# Shaping a minibinder for PBS lyase

The target is a PBS lyase from Nitrospirota, or possibly one domain of it: MSRYDGDSILRCPFCDSPIEEPKEIMGRFGNTFNGGGCICGAAYVYDRSGHNMGDAYVDVLSLACDGDLDKAWSMTPDEDYEILELTYNTRSHKFGREAVSRGRPSPGFVFVRLKINKDD

The starting design is a 68-residue minibinder: SDKQILKLMFQYYLRQFKNNPDDEDILKKLAEILKSMDPKEADKVLKKFAKKLGIPEENVEKIKKAAQ

Structure prediction before any mutation:
Amino acid sequence: MSRYDGDSILRCPFCDSPIEEPKEIMGRFGNTFNGGGCICGAAYVYDRSGHNMGDAYVDVLSLACDGDLDKAWSMTPDEDYEILELTYNTRSHKFGREAVSRGRPSPGFVFVRLKINKDD
Amino acid sequence: SDKQILKLMFQYYLRQFKNNPDDEDILKKLAEILKSMDPKEADKVLKKFAKKLGIPEENVEKIKKAAQ
Repeated sequence: MSRYDGDSILRCPFCDSPIEEPKEIMGRFGNTFNGGGCICGAAYVYDRSGHNMGDAYVDVLSLACDGDLDKAWSMTPDEDYEILELTYNTRSHKFGREAVSRGRPSPGFVFVRLKINKDD
Repeated sequence: SDKQILKLMFQYYLRQFKNNPDDEDILKKLAEILKSMDPKEADKVLKKFAKKLGIPEENVEKIKKAAQ
């Protein structure tokens, strides 16, 4: 898998543009997470274990809001931003349907895209 | 900042609970987060987000009971 070949097997679920493999990012709280961004403005975070999707949610909102968690908290999911949680098949490199149970965790991505028509 | 992280984590699990109200693991996580907050703040957060997400009163009571 290589970004410099111009190919990507990952595609943004909002705009279908290619996205790069998640890269390690140093969060504002000293934590690290794996994520990235799309040309359409979406941010994403990947949780390889599938056990920490709540943390992935916080991390992706932090990424989308440039670390401003007060802004993140002031927003309402599905109204002020689009959010999508997808499972990820590490062998086929395809997204699946959202995970619904923690009893069988799967690697997963959380995607967030802020709605453009907001003040700010 | 830690307060805002807890609120966001609560929001995530409450959204999951709306779709899976019989999931004991999600319920336990919600209860743990509320117990870690000041009681007045916990009540405000629960009421605010339950109204936002349209959580049935029956399920709100489940969360309150689990947090006791």

The site spans a helical stretch of the target carrying M53, G54, Y57 and V58, and another carrying L69, A72 and W73. Nearby lie the target's P77 and the acidic D55, D78 and E85. The binder lays its first helix across this surface, while its third helix reaches target W73 and T76.

All structures and shifts in binding here come from computer evaluation of predicted interfaces, not from measurement. Each round modifies the best design so far, called the template.

## Round 1

Q: What does Q16K, in the binder's first helix, do?

A: Predicted affinity rises, and K16 enters the template. The glutamine donates a hydrogen bond to target E85, whereas the lysine forms a salt bridge with it. Since this is the only change, pairing a positive charge with that carboxylate is the likely benefit.

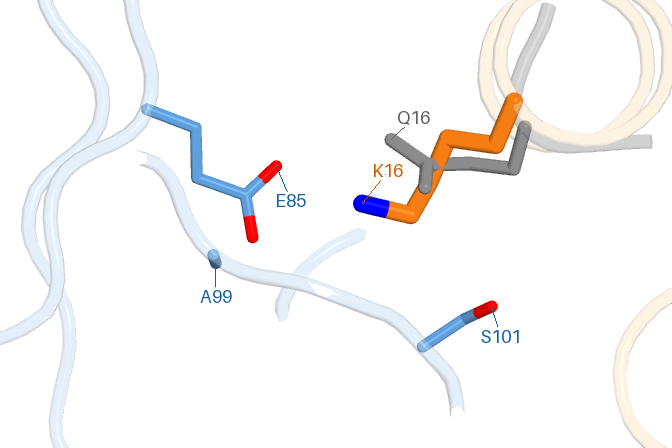
Q16K beside target E85, A99 and S101, with the old side chain gray, the new one orange and target residues blue. These views use one predicted model apiece and draw its polar contacts as dashes; some don't hold up in repeat predictions, and the text doesn't count them.

## Round 2

Q: How does the first helix respond to M9R/Q11N/R15I?

A: The modelled interaction gets weaker, so the template stands. Binder R9 stays against target G54 and adds a salt bridge to D55. However, the shorter N11 loses target P77 while keeping its hydrogen bond to Y57, and I15 gives up the salt bridge to D78. Binder K52 also loses target M75 and T76. The losses seem to outweigh the gain, though no single change can be blamed.

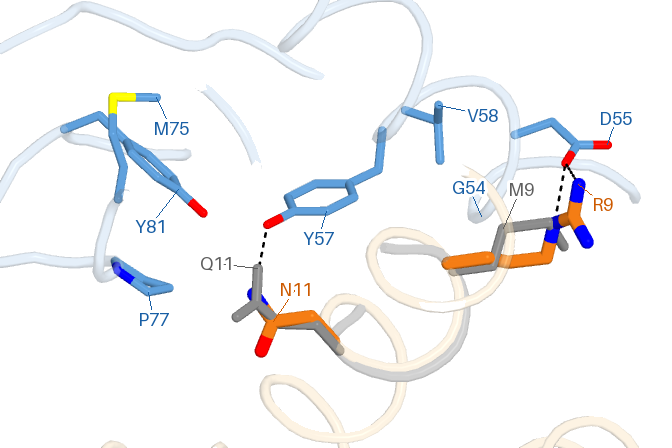
M9R and Q11N with target G54, D55, Y57, V58, M75, P77 and Y81.

## Round 3

Q: Does N20Q, in the loop after the binder's first helix, matter?

A: Predicted affinity is about the same, and the change is dropped. N20 has no consistent partner, and the longer glutamine only grazes target V100, S101 and R102, apparently too lightly to count.

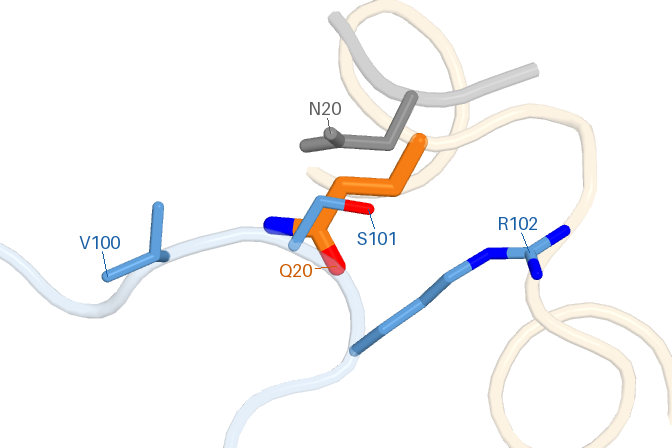
N20Q near target V100, S101 and R102.

## Round 4

Q: What follows from D23S/K48A/K52E, spanning that loop and the third helix?

A: This design is expected to be a weaker binder and is set aside. All three positions lose their partners: D23 its hydrogen bond to target S101, K48 its contact with W73, and K52 its hold on T76 and the backbone of W73 and M75. Glutamate cannot donate hydrogen bonds to backbone carbonyls as lysine can, which may contribute. Several first-helix contacts also vanish, and a new bond from binder K29 to the target's H51 backbone does not appear to compensate.

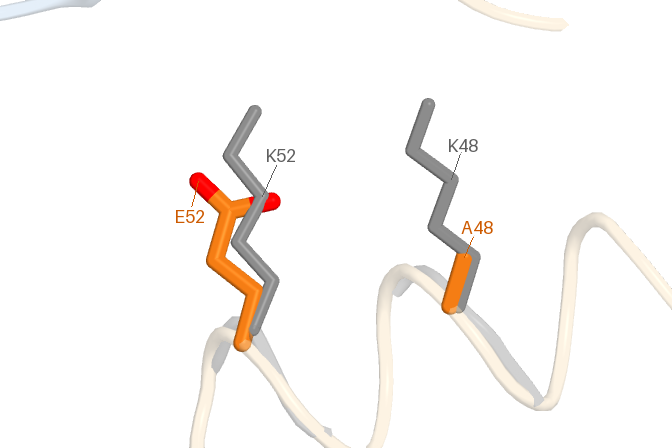
K52E and K48A, with the old binder overlaid on the new pose and no target residue near enough to draw.

## Round 5

Q: What if D22N removes a charge from the binder's loop?

A: The modelled interaction holds steady, and the template keeps D22. Neither side chain makes lasting contact with the target, so the charge probably matters little here.

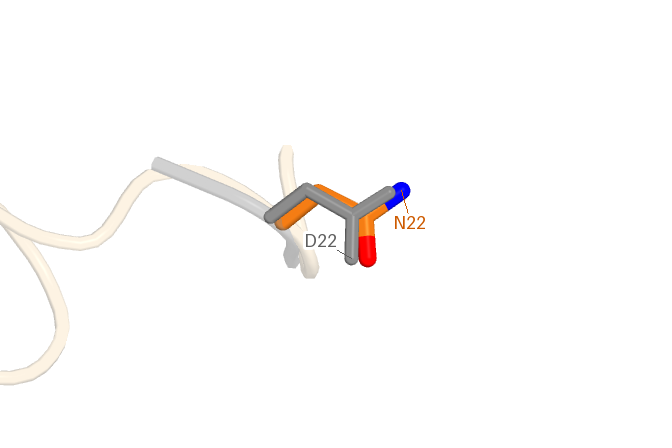
D22N, with no target residue within drawing range.

## Round 6

Q: How does Q4L/R15M, which puts two hydrophobic side chains on the first helix, fare?

A: The design is predicted to bind more tightly and becomes the template. Binder Q4 touches target L69 and hydrogen-bonds to D70, while L4 nestles against L69, D70 and W73. M15 gives up arginine's salt bridge to target D78 but keeps P77 and adds Y57. Both changes plausibly bury more nonpolar surface, although their shares cannot be separated.

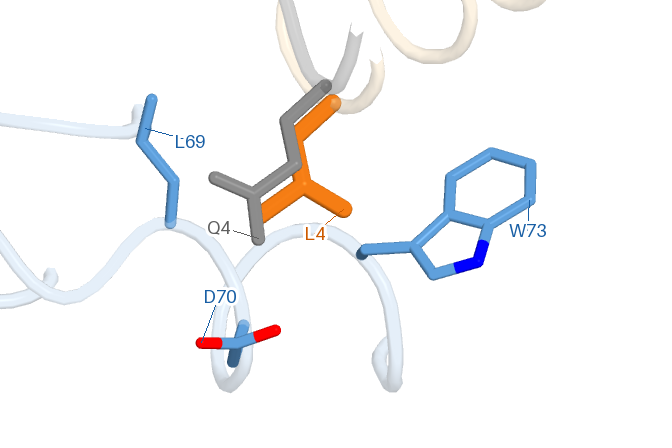
Q4L among target L69, D70 and W73.

## Round 7

Q: What comes of rearranging the binder's loop charges with N20E/D22N/D23N?

A: Predicted affinity hardly moves, and the template stays. Position 20 trades a faint contact with target S101 for one with V100, and position 22 no longer brushes R102. Target S101 also loses its hydrogen bond with binder D23 and its contact with I26. These peripheral interactions seem to contribute little.

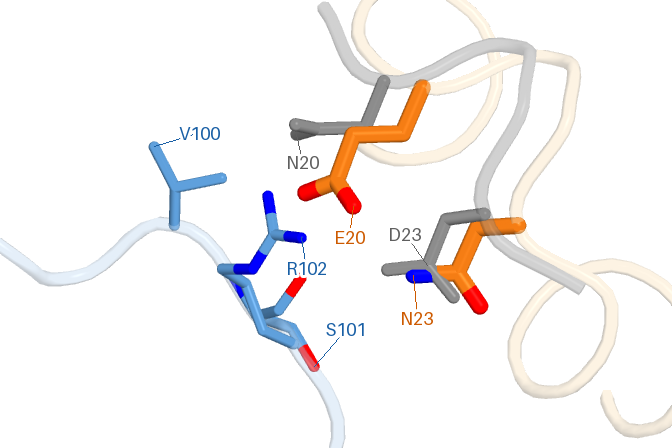
D23N and N20E beside target V100, S101 and R102.

## Round 8

Q: Where does Y12F/D38S/V45A, in the first helix, a loop and the third helix, lead?

A: By the model, the design is about as likely to bind, and it is not adopted. Binder F12 lacks the hydroxyl that bonds to target E85, but its ring still covers M53, G54 and Y57 and touches E85. Positions 38 and 45 have no regular partner before or after. This suggests that the ring at position 12 matters more than its hydroxyl.

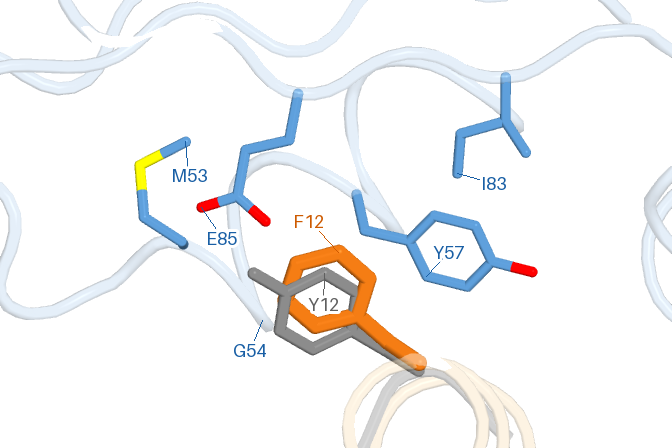
Y12F with target M53, G54, Y57, I83 and E85.

## Round 9

Q: What is the effect of K7H/Y12N, both in the first helix?

A: Predicted affinity falls sharply, and the template is kept. H7 loses the lysine's contact with target W73. The small, polar N12 leaves target M53, G54 and E85, instead meeting Y57 and P77 and hydrogen-bonding to Y81. The binder shifts, with L4 slipping off target L69 and D70, and L8 exchanging A72 for Y57 and L61. Losing the aromatic ring is a plausible cause, but K7H may share the responsibility.

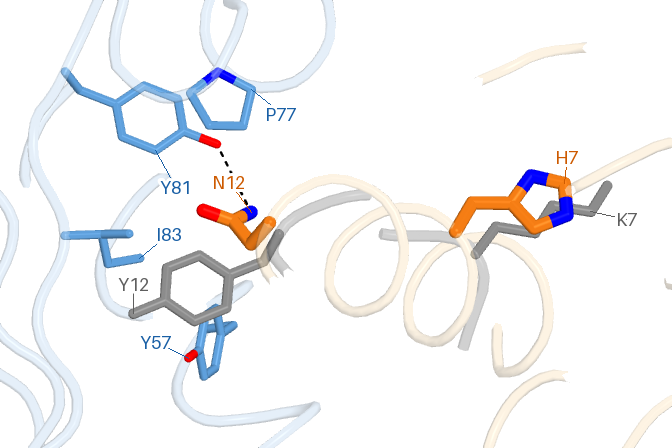
Y12N and K7H near target Y57, P77, Y81 and I83, with the old binder overlaid on the new pose.

## Round 10

Q: How about L8A/D23Q/F49H, in the first helix, the following loop and the third helix?

A: The design is far less likely to bind, by the model, and is discarded. It cannot be placed reliably on the target, so only the old contacts offer clues. Binder L8 sits among target V58, A72 and W73, F49 leans on W73, and D23 bonds to S101. Alanine would probably leave a hydrophobic gap, and histidine makes position 49 more polar. Round 7 makes position 23 a less likely culprit.

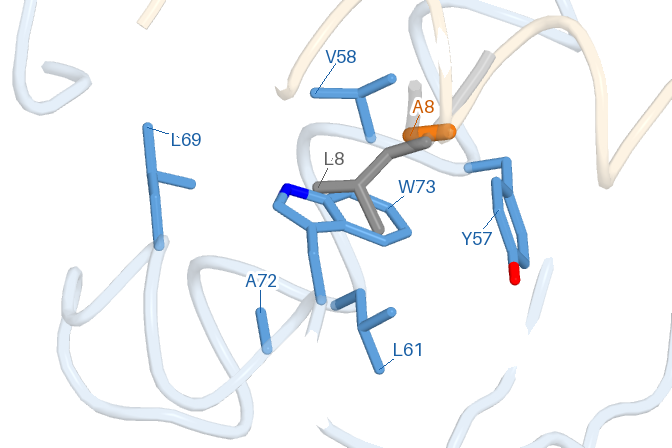
L8A amid target Y57, V58, L61, L69, A72 and W73.

## Round 11

Q: What happens when Y12T/D22T/F49Y alters two helical aromatics and a loop residue?

A: A much weaker binder is expected, so nothing carries forward. No trustworthy arrangement of the complex emerges. Threonine is probably too short to span target M53, G54 and Y57 as binder Y12 does, and its branching suits helices poorly. The added hydroxyl at position 49, by target W73, could also interfere, whereas D22 has only a glancing contact with R102 to lose.

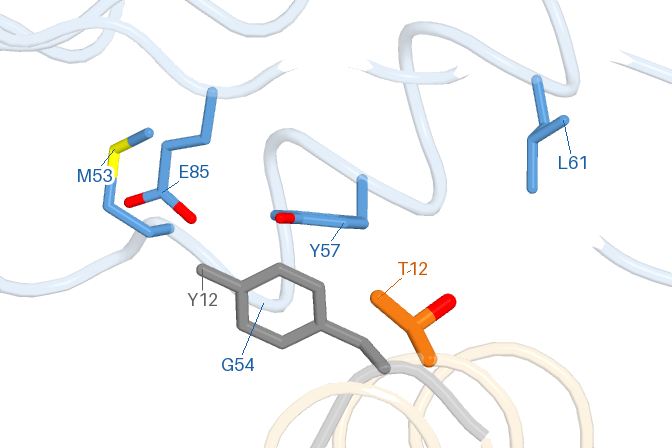
Y12T with target M53, G54, Y57, L61 and E85.

## Round 12

Q: What does L8K/I26L/F49V, with one change in each helix, bring?

A: The modelled interaction gets much weaker, and the template remains. Again the binder finds no dependable placement. Lysine at position 8 would push a charge among the target's nonpolar V58, A72 and W73, which is usually costly. Binder I26 and F49 touch target S101 and W73 respectively in the template, and this round alone cannot exclude their replacements as causes.

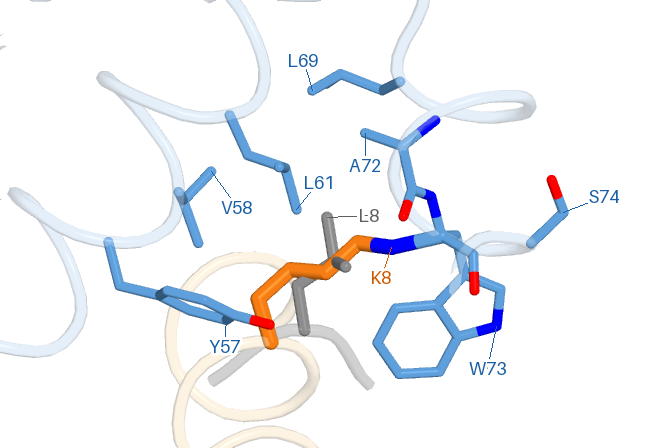
L8K with target Y57, V58, L61, L69, A72, W73 and S74.

## Round 13

Q: How does S1D/Y12F/M15N, at the binder's N-terminus and in its first helix, turn out?

A: It is predicted to bind far more weakly and is not kept. Position 1 still skims target F29 but no longer L69. F12 retains target M53, G54 and Y57 and adds I83, without the E85 hydrogen bond. N15 keeps P77 and bonds to D78 but loses Y57. Because Y12F is tolerated in round 8, suspicion falls on the lost methionine packing, though S1D or the combination could matter.

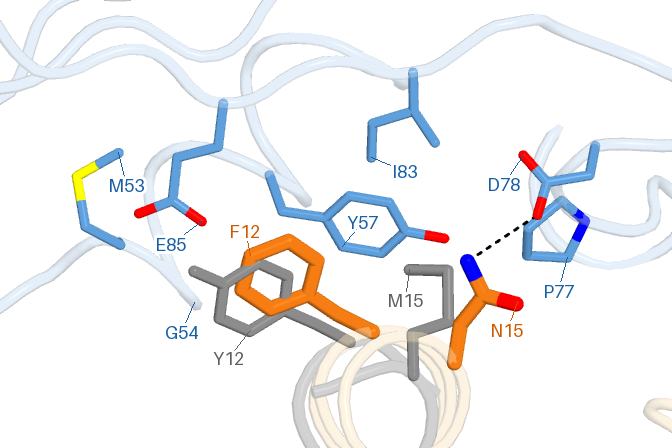
Y12F and M15N with target M53, G54, Y57, P77, D78, I83 and E85.

## Round 14

Q: What does the loop change D23N do on its own?

A: Predicted affinity is essentially level, and D23 stays. The asparagine still hydrogen-bonds to target S101, through that residue's backbone, while binder I26 loses touch with it. A negative charge seems unnecessary here.

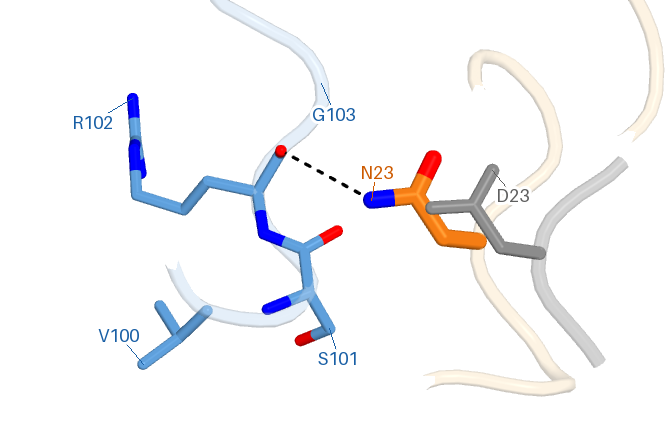
D23N beside target V100, S101, R102 and G103.

## Round 15

Q: What results from M9R/D25Y/F49V, again one change per helix?

A: This design is expected to be a much stronger binder and becomes the template. Binder M9 merely rests against target G54 and D55, whereas R9 keeps G54 and forms a salt bridge with D55. Y25 lightly meets target G103, where D25 has no partner, and V49 preserves the contact with W73. Binder K52 gains a bond to the W73 backbone, and L53 reaches target P77.

The salt bridge and a better-seated third helix are plausible explanations, but neither is isolated. M9R and F49V also appear in rounds 2 and 12, which suggests that those setbacks arise from the accompanying changes or the different context.

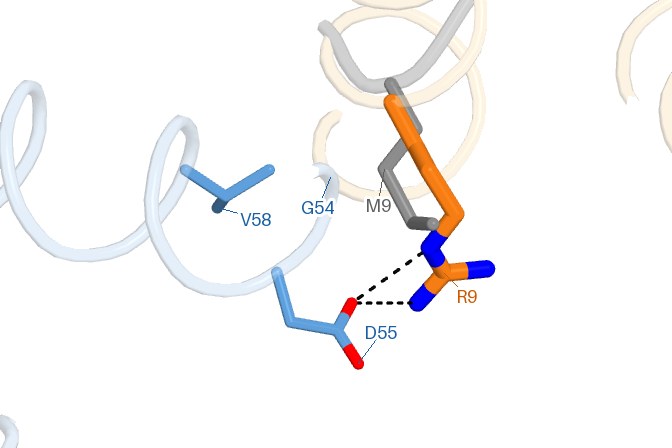
M9R with target G54, D55 and V58.

## Round 16

Q: Does N19K, at the end of the first helix, alter the prediction?

A: The modelled interaction is about as strong as before, so the template keeps N19. The lysine makes a salt bridge with target E98, where asparagine has no stable contact. The contacts do not explain why this brings no gain.

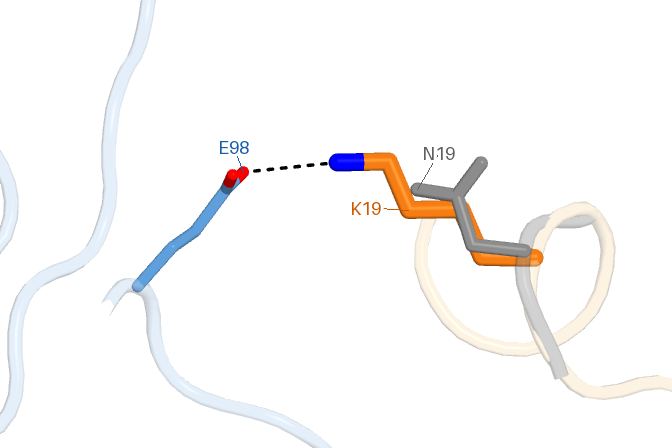
N19K beside target E98.

## The resulting design

The best design overall comes from round 15 and carries Q4L/M9R/R15M/Q16K/D25Y/F49V. Its interface is modelled with confidence, and it is predicted to bind far more tightly than the starting design.

Its sequence is: SDKLILKLRFQYYLMKFKNNPDDEYILKKLAEILKSMDPKEADKVLKKVAKKLGIPEENVEKIKKAAQ

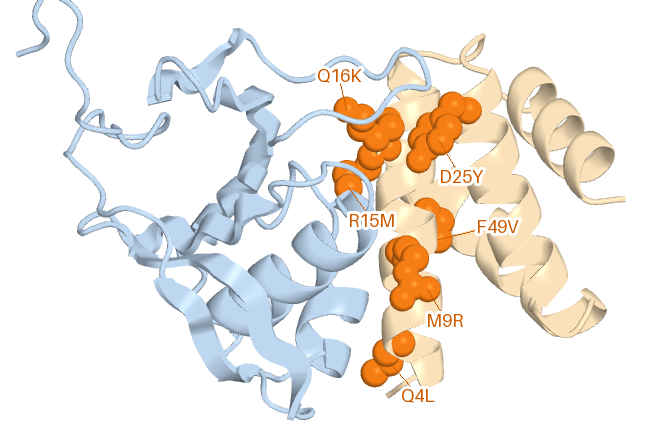
The whole final complex, with the target pale blue, the binder pale orange and side chains that differ from the start as orange spheres.

## What this target wants

The predictions favor a first helix with a well-filled hydrophobic face. That means leucine at binder position 8 among target V58, A72 and W73, and an aromatic ring at 12 over M53, G54 and Y57. Leucine at 4 and methionine at 15, favored as a pair, extend this face toward target L69 and P77.

Alongside it, the predictions favor positive side chains facing particular target acids: lysine at 16 for E85 and, less directly supported, arginine at 9 for D55. The third helix appears best served by lysines at 48 and 52 and a nonpolar residue at 49, where valine suffices, all gathered around target W73.

The changes to avoid, though each is seen only in combination, are a tiny or charged residue at 8, a small polar one at 12 or 15, and removal of the lysines at 48 and 52. Conservative polar swaps at binder loop positions 20, 22 and 23 do little for predicted affinity.